# Antibody Fv substitutions against a bacterial aromatic ring hydroxylase

Target, a bacterial aromatic ring hydroxylase (possibly one domain): MAPTTAAVLEALKQVYDPEIPVDVVNLGLVYDVTIEDGVVRIKMTTTSPGCPVGDYLAQEVERILGKLDGVEQVRVEFVWDPPWSPELMSAHGRKSLGWG

Starting Fv, numbered sequentially along each chain: VH: QVQLTESGPGLVAPSQSLSITCTVSGFSLSSFDIHWVRQPPGKGLEWLVVIDYNDKKGYNSALKSRLSISKDNSKSQVFLKMNSLQTDDTAMYYCARGNTMRYWGQGTTLTVSS VL: DIELTQSPATLSVTPGDSVSLSCRASQSNPFFLHWYQQKSHESPRLLIKYGDHLASGIPSRFSGSGSGTDFTLSINSVETEDFGMYFCQQSSLMRNTFGGGTKLEIK

The two are predicted to dock like this:
Amino acid sequence: MAPTTAAVLEALKQVYDPEIPVDVVNLGLVYDVTIEDGVVRIKMTTTSPGCPVGDYLAQEVERILGKLDGVEQVRVEFVWDPPWSPELMSAHGRKSLGWG
Amino acid sequence: QVQLTESGPGLVAPSQSLSITCTVSGFSLSSFDIHWVRQPPGKGLEWLVVIDYNDKKGYNSALKSRLSISKDNSKSQVFLKMNSLQTDDTAMYYCARGNTMRYWGQGTTLTVSS
Amino acid sequence: DIELTQSPATLSVTPGDSVSLSCRASQSNPFFLHWYQQKSHESPRLLIKYGDHLASGIPSRFSGSGSGTDFTLSINSVETEDFGMYFCQQSSLMRNTFGGGTKLEIK
Repeated sequence: MAPTTAAVLEALKQVYDPEIPVDVVNLGLVYDVTIEDGVVRIKMTTTSPGCPVGDYLAQEVERILGKLDGVEQVRVEFVWDPPWSPELMSAHGRKSLGWG
Repeated sequence: QVQLTESGPGLVAPSQSLSITCTVSGFSLSSFDIHWVRQPPGKGLEWLVVIDYNDKKGYNSALKSRLSISKDNSKSQVFLKMNSLQTDDTAMYYCARGNTMRYWGQGTTLTVSS
Repeated sequence: DIELTQSPATLSVTPGDSVSLSCRASQSNPFFLHWYQQKSHESPRLLIKYGDHLASGIPSRFSGSGSGTDFTLSINSVETEDFGMYFCQQSSLMRNTFGGGTKLEIK
């Protein structure tokens, strides 16, 4: 049985940015989730474009989502339009950094 | 439902080229990675190459100079070519699907012999 | 490429025994480790993915553990259908490597 979008997003909270100690969901890095026939596709960004952090994040996303029931292929697409900004963080993410 | 089927020439002379095809059904090649793996008789598994859903490719570094991979999404086929065959290329050749290789074909035997 | 060394090469056991198979990597990161079973005249079967996660349909007597360079596949109470070859496999940045395998055979 395929996972729900909610289950995917909840699982993605286990993936942390290597530079900012906030998970990718609360940091606002996840732009889209598509689930079809055992394939989970994630559109996401990084806090800094064009650096090797993307490879690290893609591997962590695969490790976490690949363990969900019904997931056979994880696809991660990095996008930078719109560019990430601190305004994309959730209230929880801001609180965990002490920004209030 | 999901099936992968390898087909190839069976017997090839040394110094010739191998061309084998993985024909898939029950899924789209635009959605999944496909791997090639071989196994010489009585020996272990050797990973050869992957082509991902977006046509990006990764190769076994020791064999890269002799390998090429391509696919035709409309025919649901993935093609493996290996040049300059030698007798130690004799093996069962498998294709397999996914980030982890959960679905495998039954394999096709290649014998390289004069 | 990362090299994987499996030990022992052969393990002879009686059904009901519990066993552990070792896979050691030549370097520690970044890669994922998976385990496969292969019975005579069959294609490999995925057992464990990402170090410790049972693949769909695999009995709970199989488990995976380890991190860094040292990984273990455990079979609690070996059954007669478990005899065959076991391979570990790493995946990293469009590159993959299999270990040399461990043969699990009846004593």

However plausible they look, all structures and binding effects here are computed, not measured.

## Heavy-chain R102K

Problem: Heavy-chain R102, in CDR-H3, forms a salt bridge with target E72. Explain whether R102K is predicted to gain or lose affinity against the parent, meaning the best design so far.

Solution: Neither; predicted affinity is conserved, and the parent stays. Lysine forms the same salt bridge, so either positive side chain seems to serve.

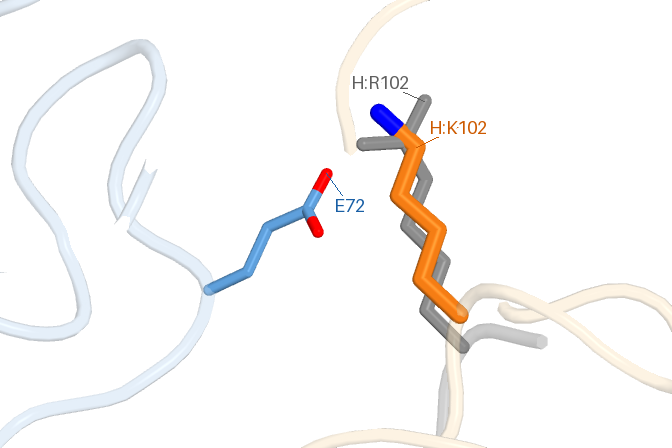
Heavy-chain R102K beside target E72, with the old side chain gray, the new one orange and target residues blue. Only one of the repeated predictions is pictured each time, with dashes for its possible hydrogen bonds; the text follows the consensus of the predictions, so the two can differ.

## Light-chain P30I

Problem: Light-chain P30, in CDR-L1, grazes target Q59. Is predicted binding preserved with P30I?

Solution: Yes, essentially, and the parent is retained. Isoleucine finds no lasting contact, and proline probably had little to lose.

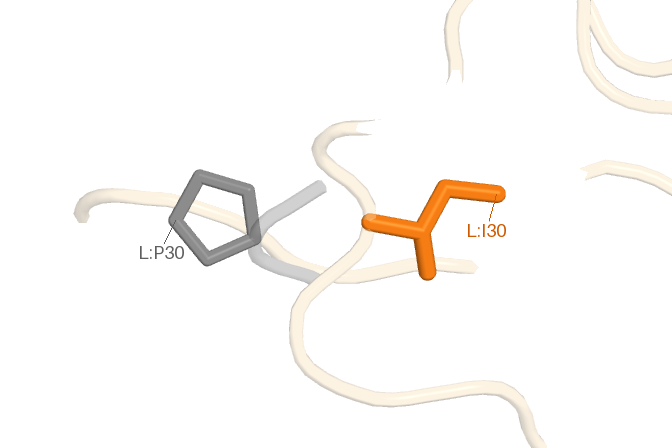
Light-chain P30I, with the old binder overlaid on the new pose and no target residue near enough to draw.

## Heavy-chain S30Y and light-chain G51E

Problem: Heavy-chain S30 (CDR-H1) makes a backbone hydrogen bond with target R75, while light-chain G51 (CDR-L2) has no regular partner. Would S30Y with G51E make the modelled complex more or less stable?

Solution: More stable, by prediction, and this candidate becomes the parent. Light-chain E51 forms a salt bridge with target R63. Heavy-chain Y30 loses touch with the target, and heavy-chain N99 loses its backbone hydrogen bond to target Q73. The new charge pair plausibly outweighs these losses, though neither substitution is tested alone.

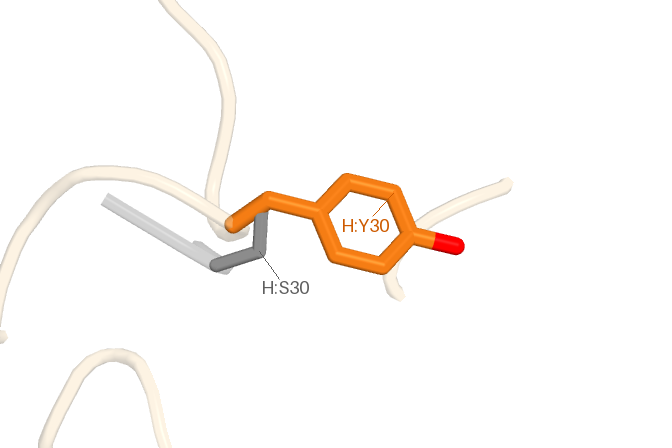
Heavy-chain S30Y, with no target residue near enough to draw.

## Heavy-chain Y103H and light-chain S92I

Problem: Heavy-chain Y103 (CDR-H3) brushes target E72, and light-chain S92 (CDR-L3) brushes target Q59. Can you tell whether Y103H with S92I loses or gains predicted affinity?

Solution: Neither gain nor loss is predicted, so the parent stands. Heavy-chain H103 hydrogen-bonds to target E72 and heavy-chain R102 now packs against it, while light-chain I92 remains peripheral. An already paired glutamate may have little more to offer.

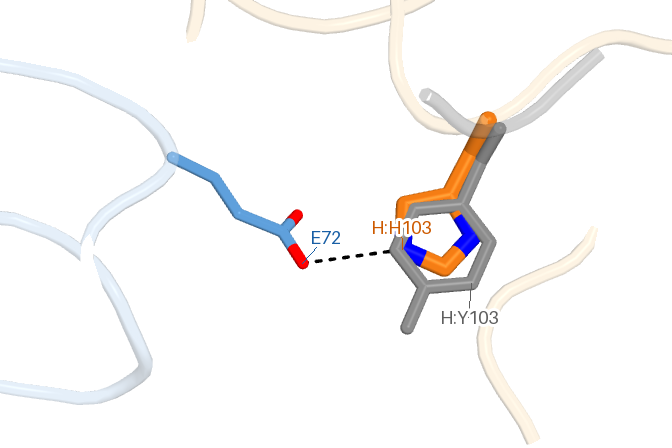
Heavy-chain Y103H beside target E72.

## Light-chain F32Y and E51N

Problem: Light-chain F32 (CDR-L1) lies against target Q59, E62 and R63, and light-chain E51 pairs with R63. Any predicted binding penalty from F32Y with E51N?

Solution: None, and no bonus either; the parent stays. Light-chain Y32 leaves target E62 but hydrogen-bonds to the E60 side chain and the Q59 and E60 backbone. Light-chain L93 also engages target Q59. These gains may offset the salt bridge that neutral asparagine gives up.

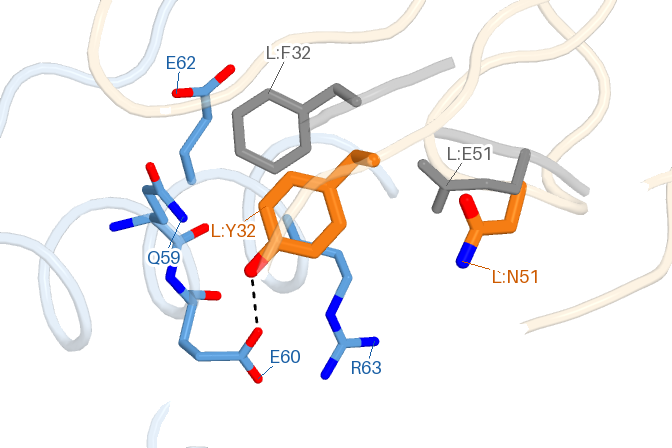
Light-chain F32Y and E51N with target Q59, E60, E62 and R63.

## Heavy-chain D33Y and light-chain Y50F

Problem: Heavy-chain D33 (CDR-H1) hydrogen-bonds to target Q73 through backbone and side chain. Light-chain Y50 (CDR-L2) hydrogen-bonds to target E62 and rests on E62, R63, G66 and K67. Does D33Y with Y50F gain or lose predicted affinity?

Solution: It loses a great deal of predicted affinity and is dropped. Both new rings pack, but neither keeps the side-chain hydrogen bond, and heavy-chain R102 loses its salt bridge to target E72. New hydrogen bonds from heavy-chain S31 and N99 apparently cannot compensate. Either substitution could be responsible.

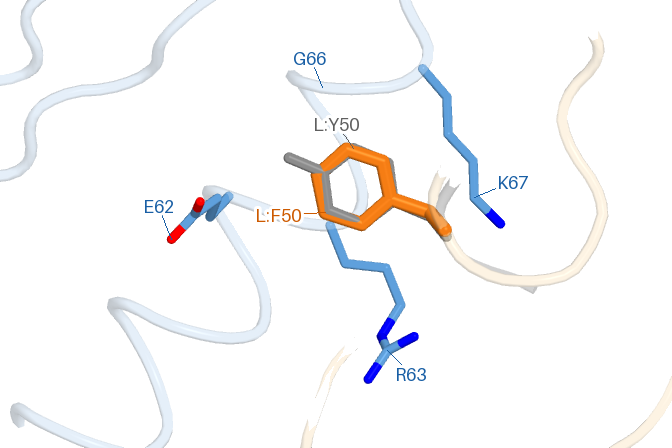
Light-chain Y50F with target E62, R63, G66 and K67.

## Heavy-chain S31N

Problem: Heavy-chain S31 (CDR-H1) only skims target V39, R41 and Q73. Is predicted binding preserved with S31N?

Solution: Yes, at about the same level, and serine stays. Asparagine packs on target V39 and hydrogen-bonds to R41 and R75. The contacts do not explain why this brings no gain.

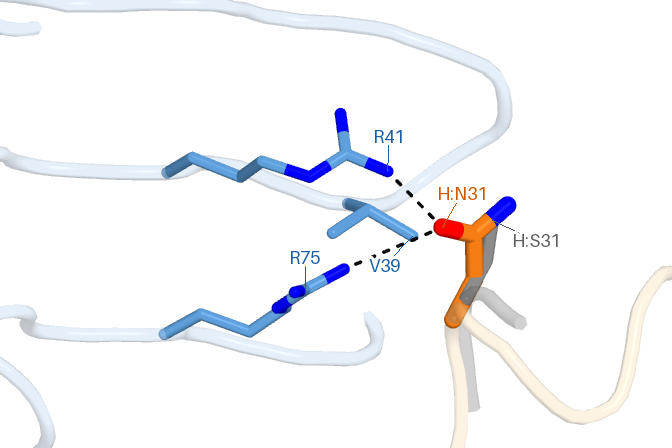
Heavy-chain S31N with target V39, R41 and R75.

## Heavy-chain Y30S and light-chain F32S

Problem: Heavy-chain Y30 has no stable contact, while light-chain F32 covers target Q59, E62 and R63. Would Y30S with F32S make the modelled complex more or less stable?

Solution: The prediction is more stable, and both substitutions carry forward. Backbone hydrogen bonds return from heavy-chain S30 to target R75 and from heavy-chain N99 to target Q73, and light-chain L93 gains one to target Q59. Light-chain S32 only grazes target R63. Smaller side chains may let the loops settle better, but their contributions cannot be separated.

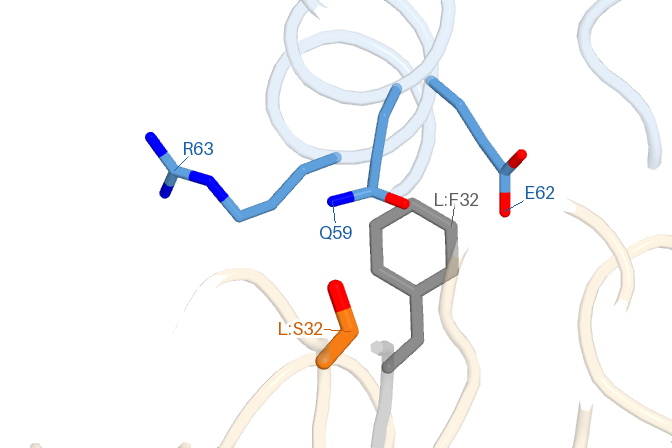
Light-chain F32S with target Q59, E62 and R63.

## Heavy-chain F32P and Y103M

Problem: Heavy-chain F32 (CDR-H1) packs against target V39, E72 and Q73, and heavy-chain Y103 brushes E72. Relative to the parent, does F32P with Y103M lose or gain predicted affinity?

Solution: It loses predicted affinity and is set aside. Proline only skims target Q73, methionine makes no lasting contact, and heavy-chain D33 loses its side-chain bond to Q73. Light-chain F31 and S32 gain hydrogen bonds to target R63. The lost phenylalanine packing is a likely cause, though it is not isolated.

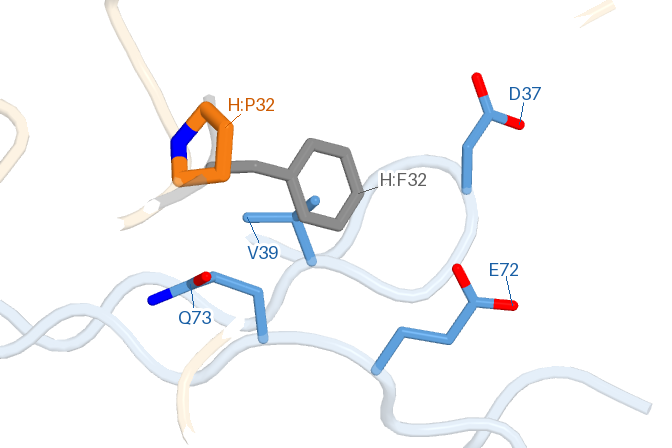
Heavy-chain F32P with target D37, V39, E72 and Q73.

## Light-chain P30M

Problem: Light-chain P30 still just grazes target Q59. Any predicted binding penalty from P30M?

Solution: None; a bonus is predicted, and this becomes the parent. Methionine packs on target Y56. Light-chain F31 gains a backbone hydrogen bond to target R63, and light-chain S91 replaces L93 in bonding to target Q59. A long, flexible side chain may reach where branched isoleucine does not, although isoleucine was tested in a different parent.

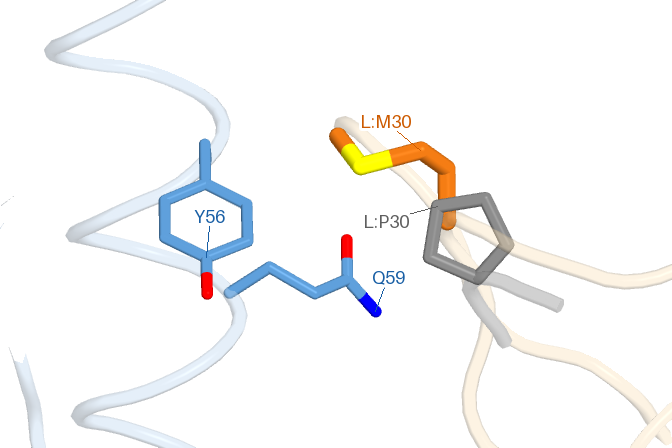
Light-chain P30M with target Y56 and Q59.

## Light-chain L93I

Problem: Light-chain L93 (CDR-L3) rests against target D55. Explain whether L93I gains or loses predicted affinity.

Solution: Neither; predicted affinity is conserved, and leucine stays. Isoleucine packs on the same residue, suggesting that this spot accepts either branching pattern.

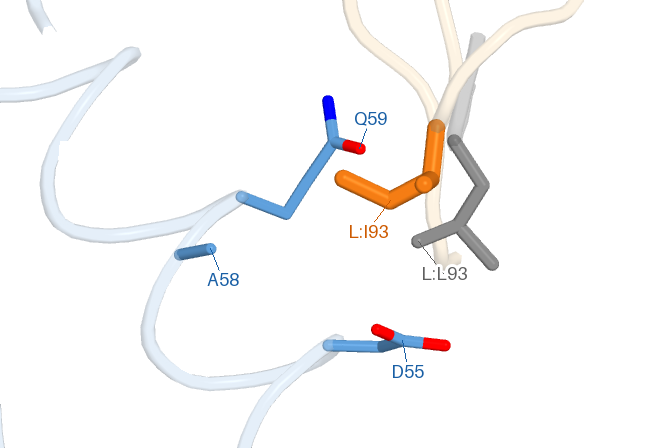
Light-chain L93I with target D55, A58 and Q59.

## Light-chain S32N and H53K

Problem: Light-chain S32 lightly touches target Q59 and R63. Light-chain H53 (CDR-L2) packs on target K67 and hydrogen-bonds to its backbone. Is predicted binding preserved with S32N and H53K?

Solution: Yes, essentially, and the parent is unchanged. Asparagine packs on target R63, while lysine keeps the K67 contacts and adds a salt bridge to target D69. Light-chain M30 takes over from S91 in bonding to target Q59. The new charge pair may earn little because water competes for both partners.

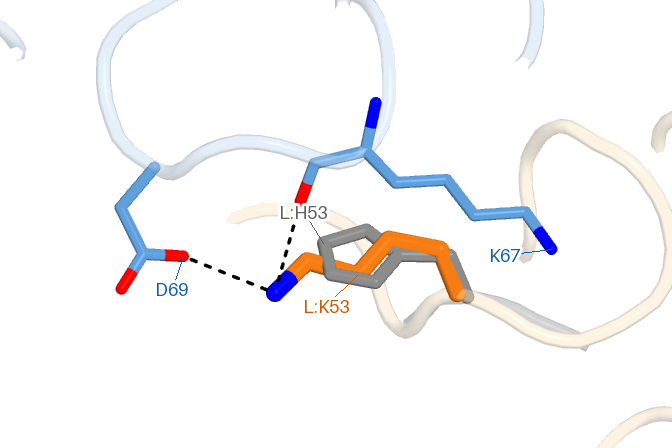
Light-chain H53K with target K67 and D69.

## Heavy-chain F32T and light-chain S91H

Problem: Heavy-chain F32 lies on target V39, E72 and Q73, and light-chain S91 (CDR-L3) makes a backbone hydrogen bond with target Q59. Would F32T with S91H make the modelled complex more or less stable?

Solution: Far less stable, by prediction, so the parent stays. Threonine packs and hydrogen-bonds only at target Q73, and histidine bonds to target E62 instead of Q59. Heavy-chain R97 loses a salt bridge to target E72, and heavy-chain N99 loses its backbone bond to Q73. As with proline, removing the ring may unsettle this patch, though S91H could contribute.

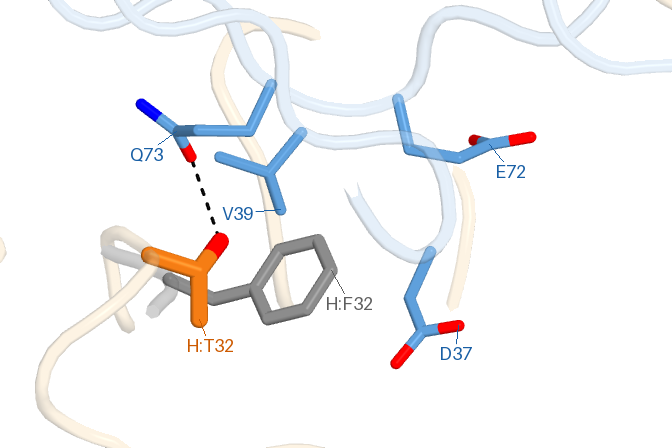
Heavy-chain F32T with target D37, V39, E72 and Q73.

## Heavy-chain S31N in the current parent

Problem: Heavy-chain S31 now skims target V39, R41, Q73 and R75. Can you say whether S31N loses or gains predicted affinity here?

Solution: Neither gain nor loss is predicted, and serine is retained. Asparagine again packs on target V39 and bonds to R41 and R75. Perhaps stripping water from these polar groups costs what the bonds return.

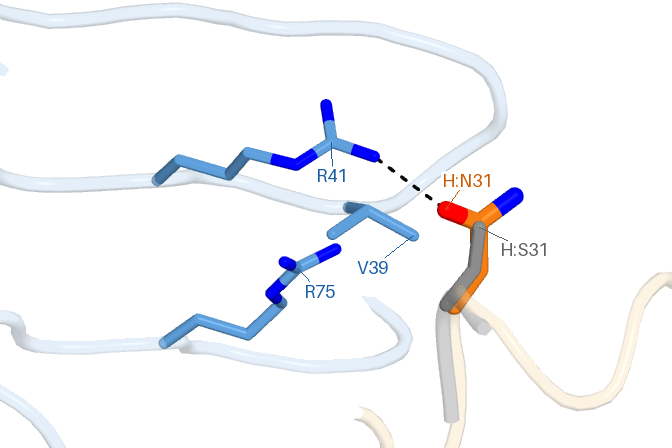
Heavy-chain S31N beside target V39, R41 and R75.

## Heavy-chain S30D and light-chain S92P

Problem: Heavy-chain S30 makes its backbone hydrogen bond with target R75, and light-chain S92 brushes target Q59. Any predicted binding penalty from S30D with S92P?

Solution: Yes, a large predicted penalty, and the candidate is dropped. Aspartate keeps the backbone bond without forming a salt bridge, and proline packs on target Q59. Light-chain F31 and S91 lose their backbone bonds to the target, and heavy-chain F32 leaves target E72, despite some gains elsewhere. Rigid proline may distort CDR-L3, but aspartate cannot be cleared.

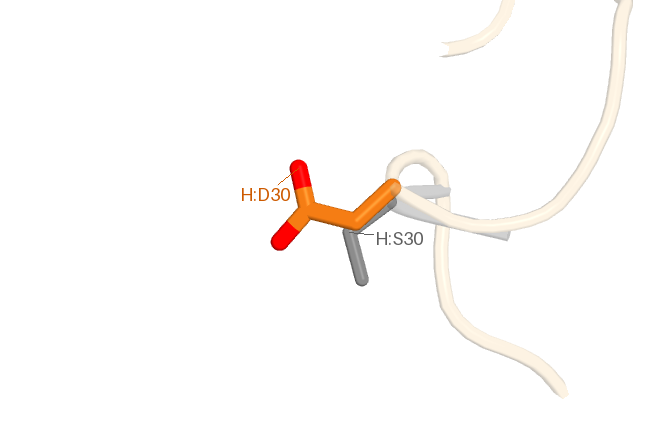
Heavy-chain S30D, with no target residue close enough to show.

## Heavy-chain Y53F and N99F

Problem: Heavy-chain Y53 (CDR-H2) packs on target R75. Heavy-chain N99 (CDR-H3) packs on target E62 and Q73 and hydrogen-bonds to Q73 and the V74 backbone. Does Y53F with N99F gain or lose predicted affinity?

Solution: Predicted affinity falls sharply, so the parent stands. Heavy-chain F53 keeps its packing. Heavy-chain F99 spreads over target E62, G66 and E72 to V74 without hydrogen-bonding. Light-chain Y50 loses hold of target E62, and light-chain F31 loses its bond to target R63. A bulky ring in this polar site is the likelier cause, though untested alone.

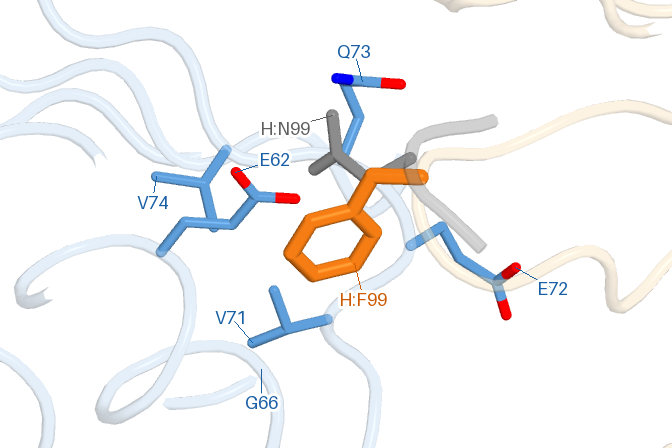
Heavy-chain N99F with target E62, G66, V71, E72, Q73 and V74.

## Heavy-chain R97H and light-chain K49L

Problem: Heavy-chain R97 (CDR-H3) forms a salt bridge with target E72, and light-chain framework residue K49 hydrogen-bonds to the target G66 backbone. Is predicted binding preserved with R97H and K49L?

Solution: No, predicted binding is greatly reduced, and the parent stays. Both replacements merely graze their partners. Target E62 also loses packing from heavy-chain N99 and its hydrogen bond from light-chain Y50. The shorter, largely uncharged side chains probably lack the reach and polarity needed, with the share of each unknown.

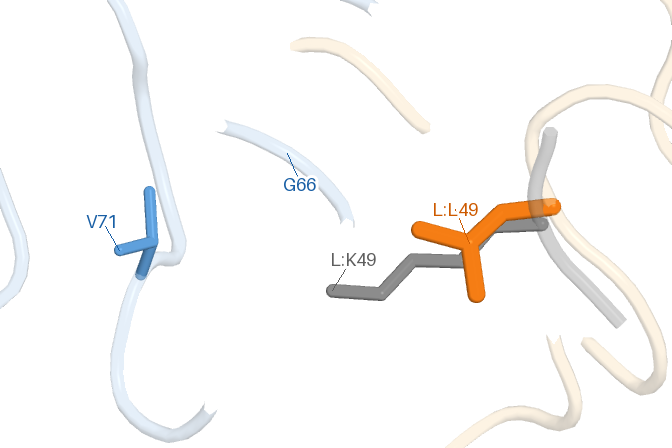
Light-chain K49L with target G66 and V71.

## What the predictions favor

The best design carries light-chain P30M, F32S and G51E with the original heavy chain. Its interface is confidently modelled, and it is predicted to bind far better than the starting Fv.

Final sequence: VH: QVQLTESGPGLVAPSQSLSITCTVSGFSLSSFDIHWVRQPPGKGLEWLVVIDYNDKKGYNSALKSRLSISKDNSKSQVFLKMNSLQTDDTAMYYCARGNTMRYWGQGTTLTVSS VL: DIELTQSPATLSVTPGDSVSLSCRASQSNMFSLHWYQQKSHESPRLLIKYEDHLASGIPSRFSGSGSGTDFTLSINSVETEDFGMYFCQQSSLMRNTFGGGTKLEIK

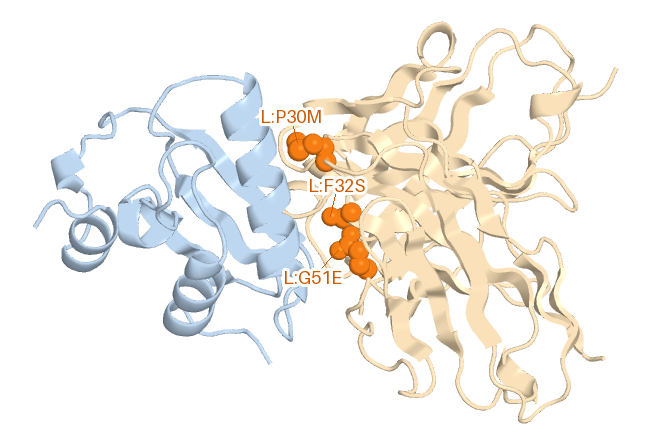
The final complex, with the target pale blue, the binder pale orange and side chains that differ from the start as orange spheres.

Along the target's helix, the predictions favor flexible, hydrophobic light-chain M30 against Y56 and a small residue at light-chain 32. Acidic light-chain E51 and D52 meet target R63 and K67, while light-chain K49 reaches the target G66 backbone. Light-chain Y50 supplies both a ring and a hydroxyl for target E62, and every candidate that loses this hydrogen bond fares far worse.

On the neighboring strand and loop, they favor aromatic heavy-chain F32 over target V39, compact polar heavy-chain D33 and N99 at target Q73 and V74, and positive heavy-chain 97 and 102 at target E72.

They argue against shrinking heavy-chain F32, swapping polar anchors for hydrophobic groups, and combining heavy-chain D30 with light-chain P92, although all these warnings rest on paired substitutions. Extra polar contacts from heavy-chain 31 or 103 or light-chain 53 bring no predicted gain in the candidates tested.